Fitting a nanobody to a charged, helical patch on a TIM barrel protein

How does a binder grip a surface that water already suits so well? This site, on a TIM barrel protein from Alphaproteobacteria, mixes acids, bases and hydroxyl groups with a few hydrophobic side chains. Any polar group the binder buries gives up its water and needs a partner in return.

The target sequence: MWRMVPSASPLDEKMSRRLTLSRQQMGAYATRLAAFDARLRRHYGIRLAYHHHLMMVAETFQEICQLFDALSTEVGLLLDTGHAMAAGFDYRRLIDRYDTRICHIHLKDVRPAILERVRGQDLSFNAAVRAGMFTVPGDGCIDFGPVASFVLQSGYQAG

The starting nanobody: QVQLQESGGGLEQPGGSLRLSCATSGVAIYRLRTGWYRQAPGKQRELVATFSRRGKTHYADFVEGRFTISRDNAKNTVYLQMNGLRPEDTAVYYCHAATSRFRSPYPGSYWGQGTQVTVSS

This is the structural model for those sequences.
Amino acid sequence: MWRMVPSASPLDEKMSRRLTLSRQQMGAYATRLAAFDARLRRHYGIRLAYHHHLMMVAETFQEICQLFDALSTEVGLLLDTGHAMAAGFDYRRLIDRYDTRICHIHLKDVRPAILERVRGQDLSFNAAVRAGMFTVPGDGCIDFGPVASFVLQSGYQAG
Amino acid sequence: QVQLQESGGGLEQPGGSLRLSCATSGVAIYRLRTGWYRQAPGKQRELVATFSRRGKTHYADFVEGRFTISRDNAKNTVYLQMNGLRPEDTAVYYCHAATSRFRSPYPGSYWGQGTQVTVSS
């Protein structure tokens, strides 16, 4: 499985200055990404898992939905608990909307005091990482119960 | 083994209504995430609506409240009620069904053959 990290705003740039795509540009991006996934599958047997991510094309819940509603259903979603929290949305919403698209998971926790500072000082992504905004599960504020339930329920659906 | 068969397409006037049906066999429909996609000539297939295994619905923005997806478990059928039809709704409409891809060596994604919807003045 190949993880896809989209074209990025500079990771040393203030996060408030993130470049965003128009609706039309997002549609075009979805088309190019689906075509790339199809070529990888056809020639190499590789499946893409798209990683939603701060400072990338799809960061917010709305952007993720715009992308995935336009994408080929063959392109998978990598669900990232930390990036969801840092982007200001509940990762449960991705499970609700895209459960059959999720093919990979990143379990990152978030330290809430550092996230608050990152937002208040408009730090860059790289500065936020250096400050310790992301951490291991259990050291932050994220409830991992829902994603654990998703994993267990997905295992029972096989067969 | 999962098979999807659409019906209910046709020619309609702007402002009119159509009800699409997707009869499902090979698996109980409540075990699938189901949905409708459409593809106009020269365009990429795009999401119209989905119906989760737990009964949650989601709609593409262009639907603007005009379409309703529903599921009848007893008939193993998913529906798309299309009201307020516009010429830009002209497309082949496909039923889609999927199972989880997570930790599944054989994830299922299934499509019907499509049904044509044409809206002309």

Each chain is numbered sequentially, so the nanobody's positions follow no antibody scheme. All structures and binding outcomes here are predictions, with no experimental measurements behind them.

At the start, the binder's CDR1 and CDR2 face the target helix carrying Asp96, Arg97, Asp99 and Thr100. CDR3 reaches the target's Glu74 and a hydrophobic patch around Ile105, Phe150 and Val151, while framework residues rest on target Asp69 and Thr73. Each mutant is built on the best design so far, called the reference, and compared with it.

We begin with R101K in CDR3, where the binder's arginine hydrogen bonds to the backbone of target Glu74. Per the model, the mutation probably does not alter affinity. Lysine bonds to the backbone of both Thr73 and Glu74, but its charge sits near the target's Arg47, and these effects may cancel. The reference stays.

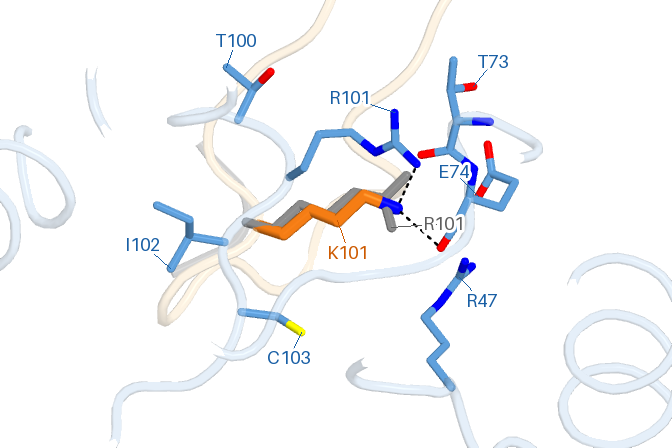
R101K near target Arg47, Thr73 and Glu74, with the old side chain in gray, the new one in orange and target residues in blue. Here and below, any dashes link polar atoms that lie close in one sampled model; the text follows the consensus of the predictions, so the two can differ.

S100G removes a CDR3 hydroxyl that hydrogen bonds to target Ser154 and rests against it. With glycine in place, the target is predicted to be engaged less well. Glycine only grazes target Thr100, the pose shifts, and the binder's Arg101 and Phe102 both lose contacts. The extra backbone freedom may unsettle the loop, so serine stays.

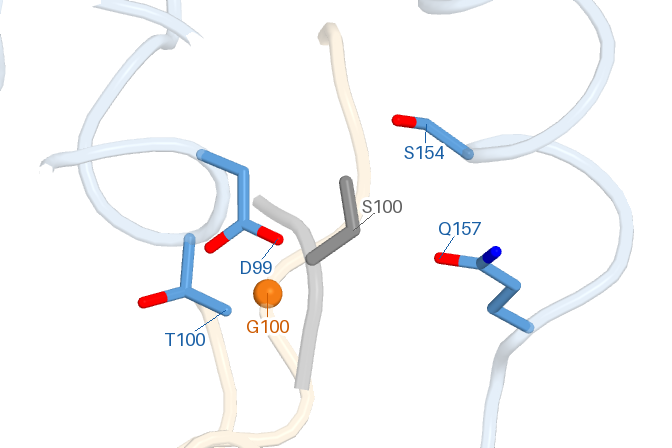
S100G with target Thr100 and Ser154.

R103N replaces a CDR3 arginine that only brushes target Val151. Placed in the reference, it leaves predicted binding where it was. Asparagine finds no lasting partner, which suggests that this side chain contributes little. The mutation is not kept.

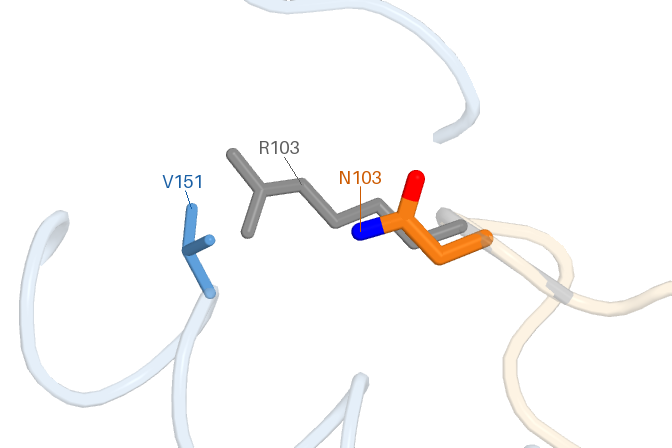
R103N beside target Val151.

In CDR2, R53M changes an arginine that forms a salt bridge with target Asp99 and a hydrogen bond with Gln157. The model expects affinity to fall. Methionine lies against Asp99 and Thr100, and its backbone bonds to Asp99, but a neutral side chain cannot balance the carboxylate. The missing charge pair is the likely cost, and arginine stays.

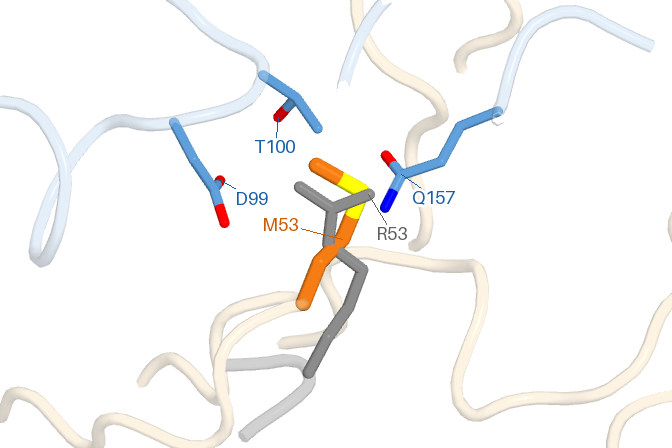
R53M with target Asp99, Thr100 and Gln157.

T99V swaps a hydroxyl for a methyl on a CDR3 residue in faint contact with target Thr100. The mutant is predicted to engage the target as well as the reference does. Although the pose shifts, valine makes the same faint contact, so the hydroxyl seems dispensable. The reference is unchanged.

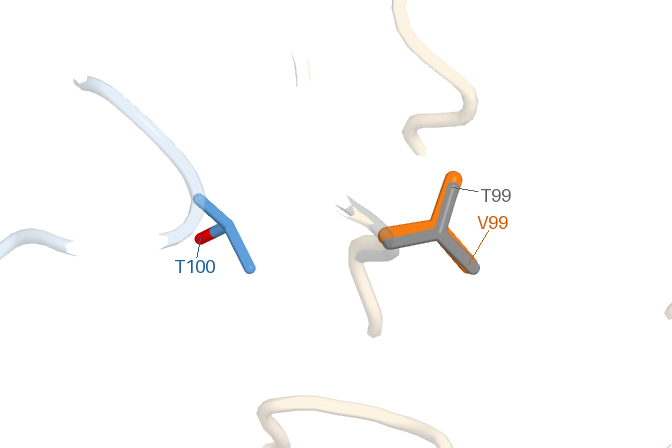
T99V beside target Thr100.

H96N alters the base of CDR3, where the binder's histidine sits against target Thr73. It shifts computed binding unfavorably. Asparagine hardly reaches Thr73, the pose moves, and the binder's Arg33 loses part of its hold on target Asp96 and Arg97. The ring probably provides support that a smaller amide cannot, and it stays.

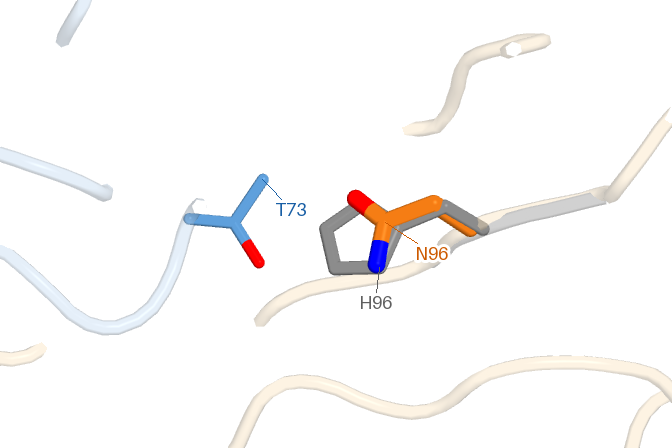
H96N beside target Thr73.

R33W changes a busy CDR1 residue. The binder's Arg33 forms a salt bridge with target Asp99, bonds to the backbone of Asp96 and Arg97, and lies along Arg97. Per the model, tryptophan probably lowers affinity sharply. No reliable binding arrangement emerges, leaving no new contacts to inspect. A broad, rigid ring may not fit where a flexible chain does, and the mutant is dropped.

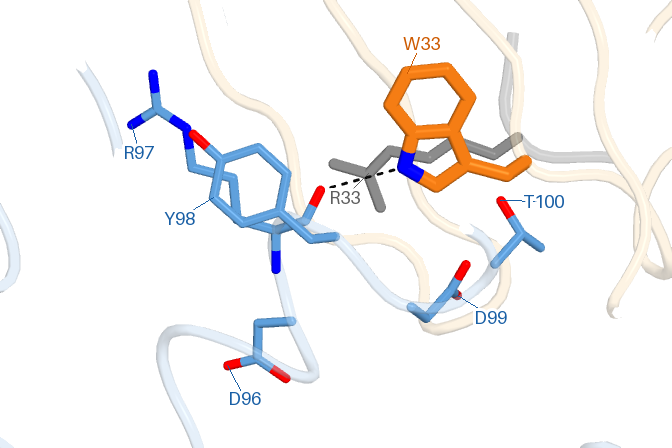
R33W with target Asp96, Arg97, Asp99 and Thr100.

S100G/F102V changes the CDR3 serine that bonds to target Ser154 together with the phenylalanine nestled among target Cys103, His104, Ile105, Phe150, Val151 and Ser154. With both in place, predicted engagement is far worse. Again the model cannot settle on a complex. Valine would fill less of the hydrophobic patch, but S100G is already unfavorable alone, so the blame may be shared. Neither is kept.

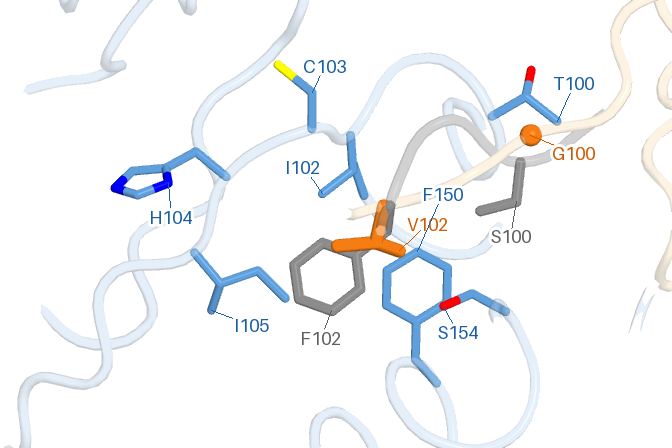
S100G/F102V with target Thr100, Cys103, Ile105, Phe150 and Ser154.

R33T returns to the CDR1 arginine, with its salt bridge to target Asp99 and its bonds to the helix backbone. This mutation shifts predicted binding favorably. Threonine hydrogen bonds to target Asp99 and Thr100 and sits against the latter, while the binder's Arg53 gains contacts with both. A short polar residue may let the loops settle more snugly on the helix. That apparently outweighs the losses, which include the salt bridge from binder Lys56 to target Asp96 and the bond from binder Ser100 to target Ser154. R33T becomes the reference.

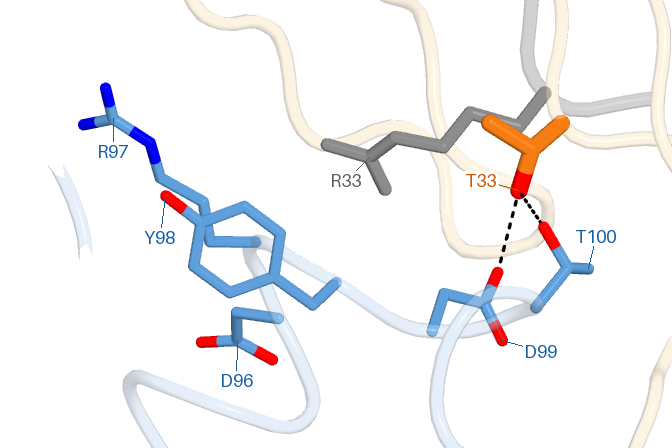
R33T with target Asp96, Arg97, Asp99 and Thr100.

F102H tests the CDR3 phenylalanine alone. It now contacts target His104, Ile105, Phe150, Val151 and Ser154, and pairs backbone to backbone with Ile102. The model expects histidine to lower affinity. The new ring only skims target Gln157, the pose shifts, and the binder's Thr33 and Arg53 lose contacts with Asp99. A polar ring is probably a poor match for this greasy patch, so phenylalanine stays.

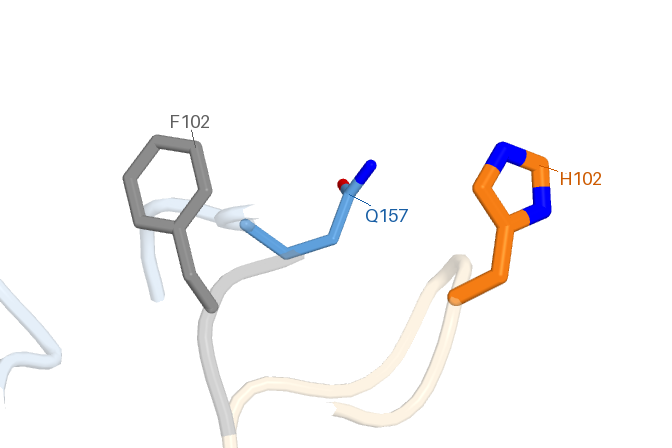
F102H near target Gln157, with the old binder laid onto the new pose.

H58Y enlarges a CDR2 ring that leans on target Arg97. With tyrosine in place, the target is engaged about as well as before in the model. The new ring leans on Arg97 too, while contacts elsewhere come and go. Either ring seems able to serve here, and the reference stands.

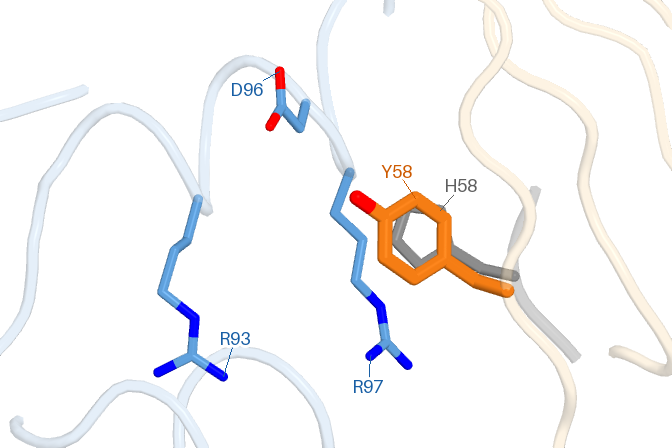
H58Y with target Arg93, Asp96 and Arg97.

T33H replaces the CDR1 threonine that hydrogen bonds to target Asp99 and Thr100. It shifts predicted binding far in the unfavorable direction, and no dependable pose is found. Histidine can form hydrogen bonds, so together with the tryptophan result this suggests a problem with ring shape. Threonine stays.

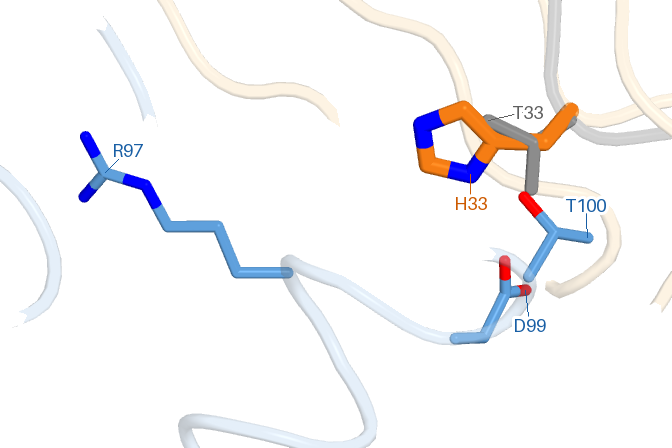
T33H with target Arg97, Asp99 and Thr100.

R101K is now tried on the Thr33 background. Here the binder's arginine bonds to the backbone of target Thr73, Glu74 and Thr100, touches Glu74, Thr100, Arg101 and Cys103, and sits near the like charge of Arg47. Per the model, lysine probably boosts affinity. It keeps the bonds to Thr73 and Thr100, adds contact with Gly76 and is no longer close to Arg47, while the binder's Ser100 settles against target Thr100. The slimmer side chain may suit this crowded spot. Since the same swap was neutral earlier, its value appears to depend on the surroundings. It joins the reference.

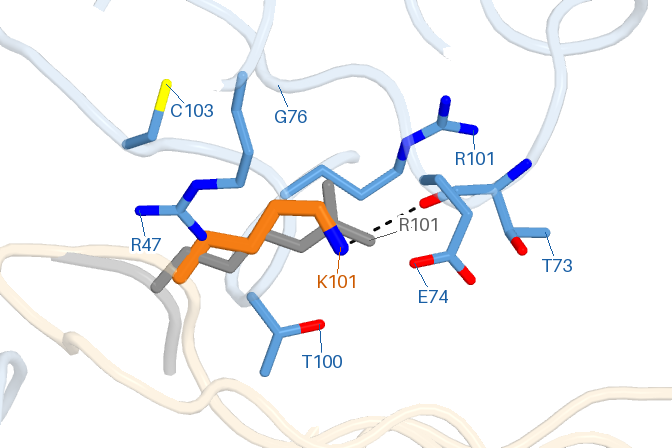
R101K with target Arg47, Thr73, Glu74, Gly76, Thr100, Arg101 and Cys103.

P107Y replaces a CDR3 proline that rests on target Arg47. With tyrosine in place, modelled engagement is far worse. Tyrosine still meets Arg47, and it also touches Glu74 and bonds to the Thr73 backbone, but the binder's Lys101 loses those very contacts. The ring may crowd out the lysine, and the loop may miss proline's stiffness. Proline stays.

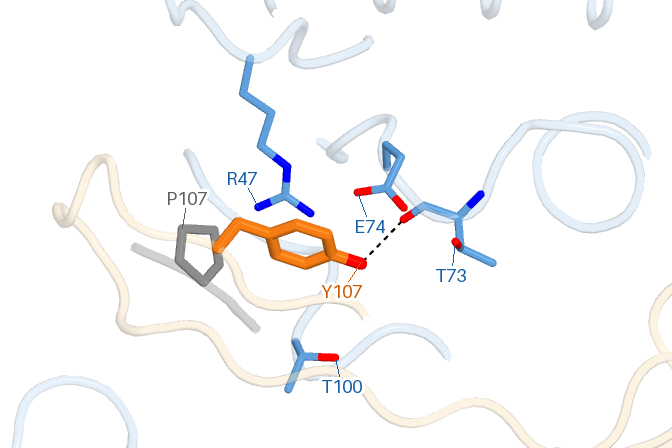
P107Y with target Arg47, Thr73 and Glu74.

A98E/S100G changes a CDR3 alanine that just reaches target Thr100 and the serine now resting on that same residue. The pair shifts computed binding strongly for the worse. Glutamate hydrogen bonds to target Thr100 and the backbone of target Arg101, but glycine offers little contact, and the binder's Lys101 and Phe102 lose touch with Glu74 and Phe150, respectively. Glycine is a plausible culprit given its earlier showing, though the effects cannot be separated. Neither mutation is kept.

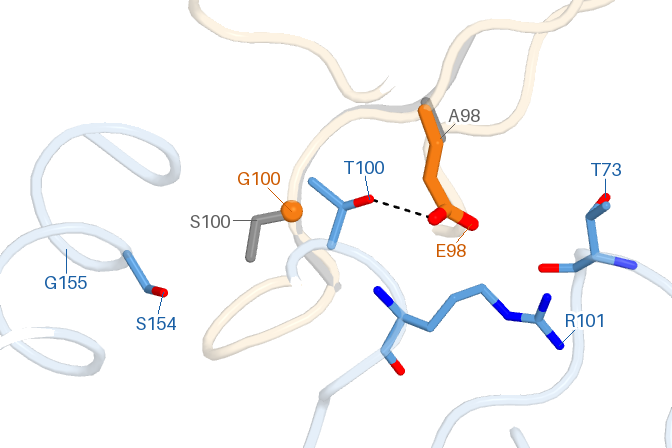
A98E/S100G with target Thr73, Thr100, Arg101 and Ser154.

H58Y/A98E combines changes to the CDR2 histidine, which now bonds to target Asp69 and Arg97, and the CDR3 alanine at the edge of target Thr100. The model expects this pair to boost affinity. Tyrosine lies against target Asp96 and Arg97 and bonds to the Asp96 backbone, while glutamate touches and hydrogen bonds to Thr100. A fuller grip on the helix may outweigh the binder's Lys101 moving near the positive charges of target Arg47 and Arg101. Tyrosine alone was neutral on an earlier reference and glutamate is never tested alone, so the credit belongs to the pair. Both are kept.

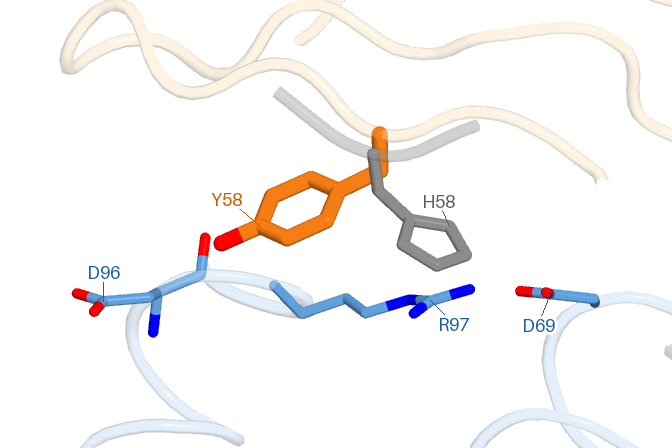
H58Y with target Asp69, Asp96 and Arg97.

The best design overall is R33T/H58Y/A98E/R101K. It is predicted to bind far better than the starting nanobody, and the model is confident in its interface.

Its sequence: QVQLQESGGGLEQPGGSLRLSCATSGVAIYRLTTGWYRQAPGKQRELVATFSRRGKTYYADFVEGRFTISRDNAKNTVYLQMNGLRPEDTAVYYCHAETSKFRSPYPGSYWGQGTQVTVSS

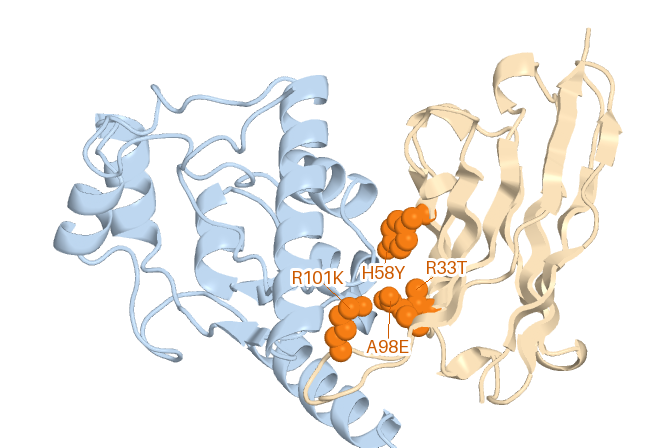
The whole final complex, with the target in pale blue, the binder in pale orange and the side chains that differ from the start as orange spheres.

So what does this target want? The predictions favor a hydrophobic ring, phenylalanine, at binder position 102, filling the patch around target Ile105, Phe150 and Val151. Along the target helix they favor a small hydroxyl at binder position 33 to meet Thr100, arginine at 53 to pair with Asp99, and Tyr58 together with Glu98. Once Thr33 is present, they prefer lysine to arginine at binder position 101, where it bonds to the target backbone. The binder's His96 is worth keeping against target Thr73, as is Pro107 against target Arg47, while binder positions 99 and 103 appear more forgiving.

The changes to avoid, by these predictions, are aromatic rings at binder position 33, a polar ring at 102, a neutral replacement for Arg53, a smaller residue at 96, glycine at 100 and a bulky residue at 107. They favor new contacts that leave the neighboring residues' hold largely intact.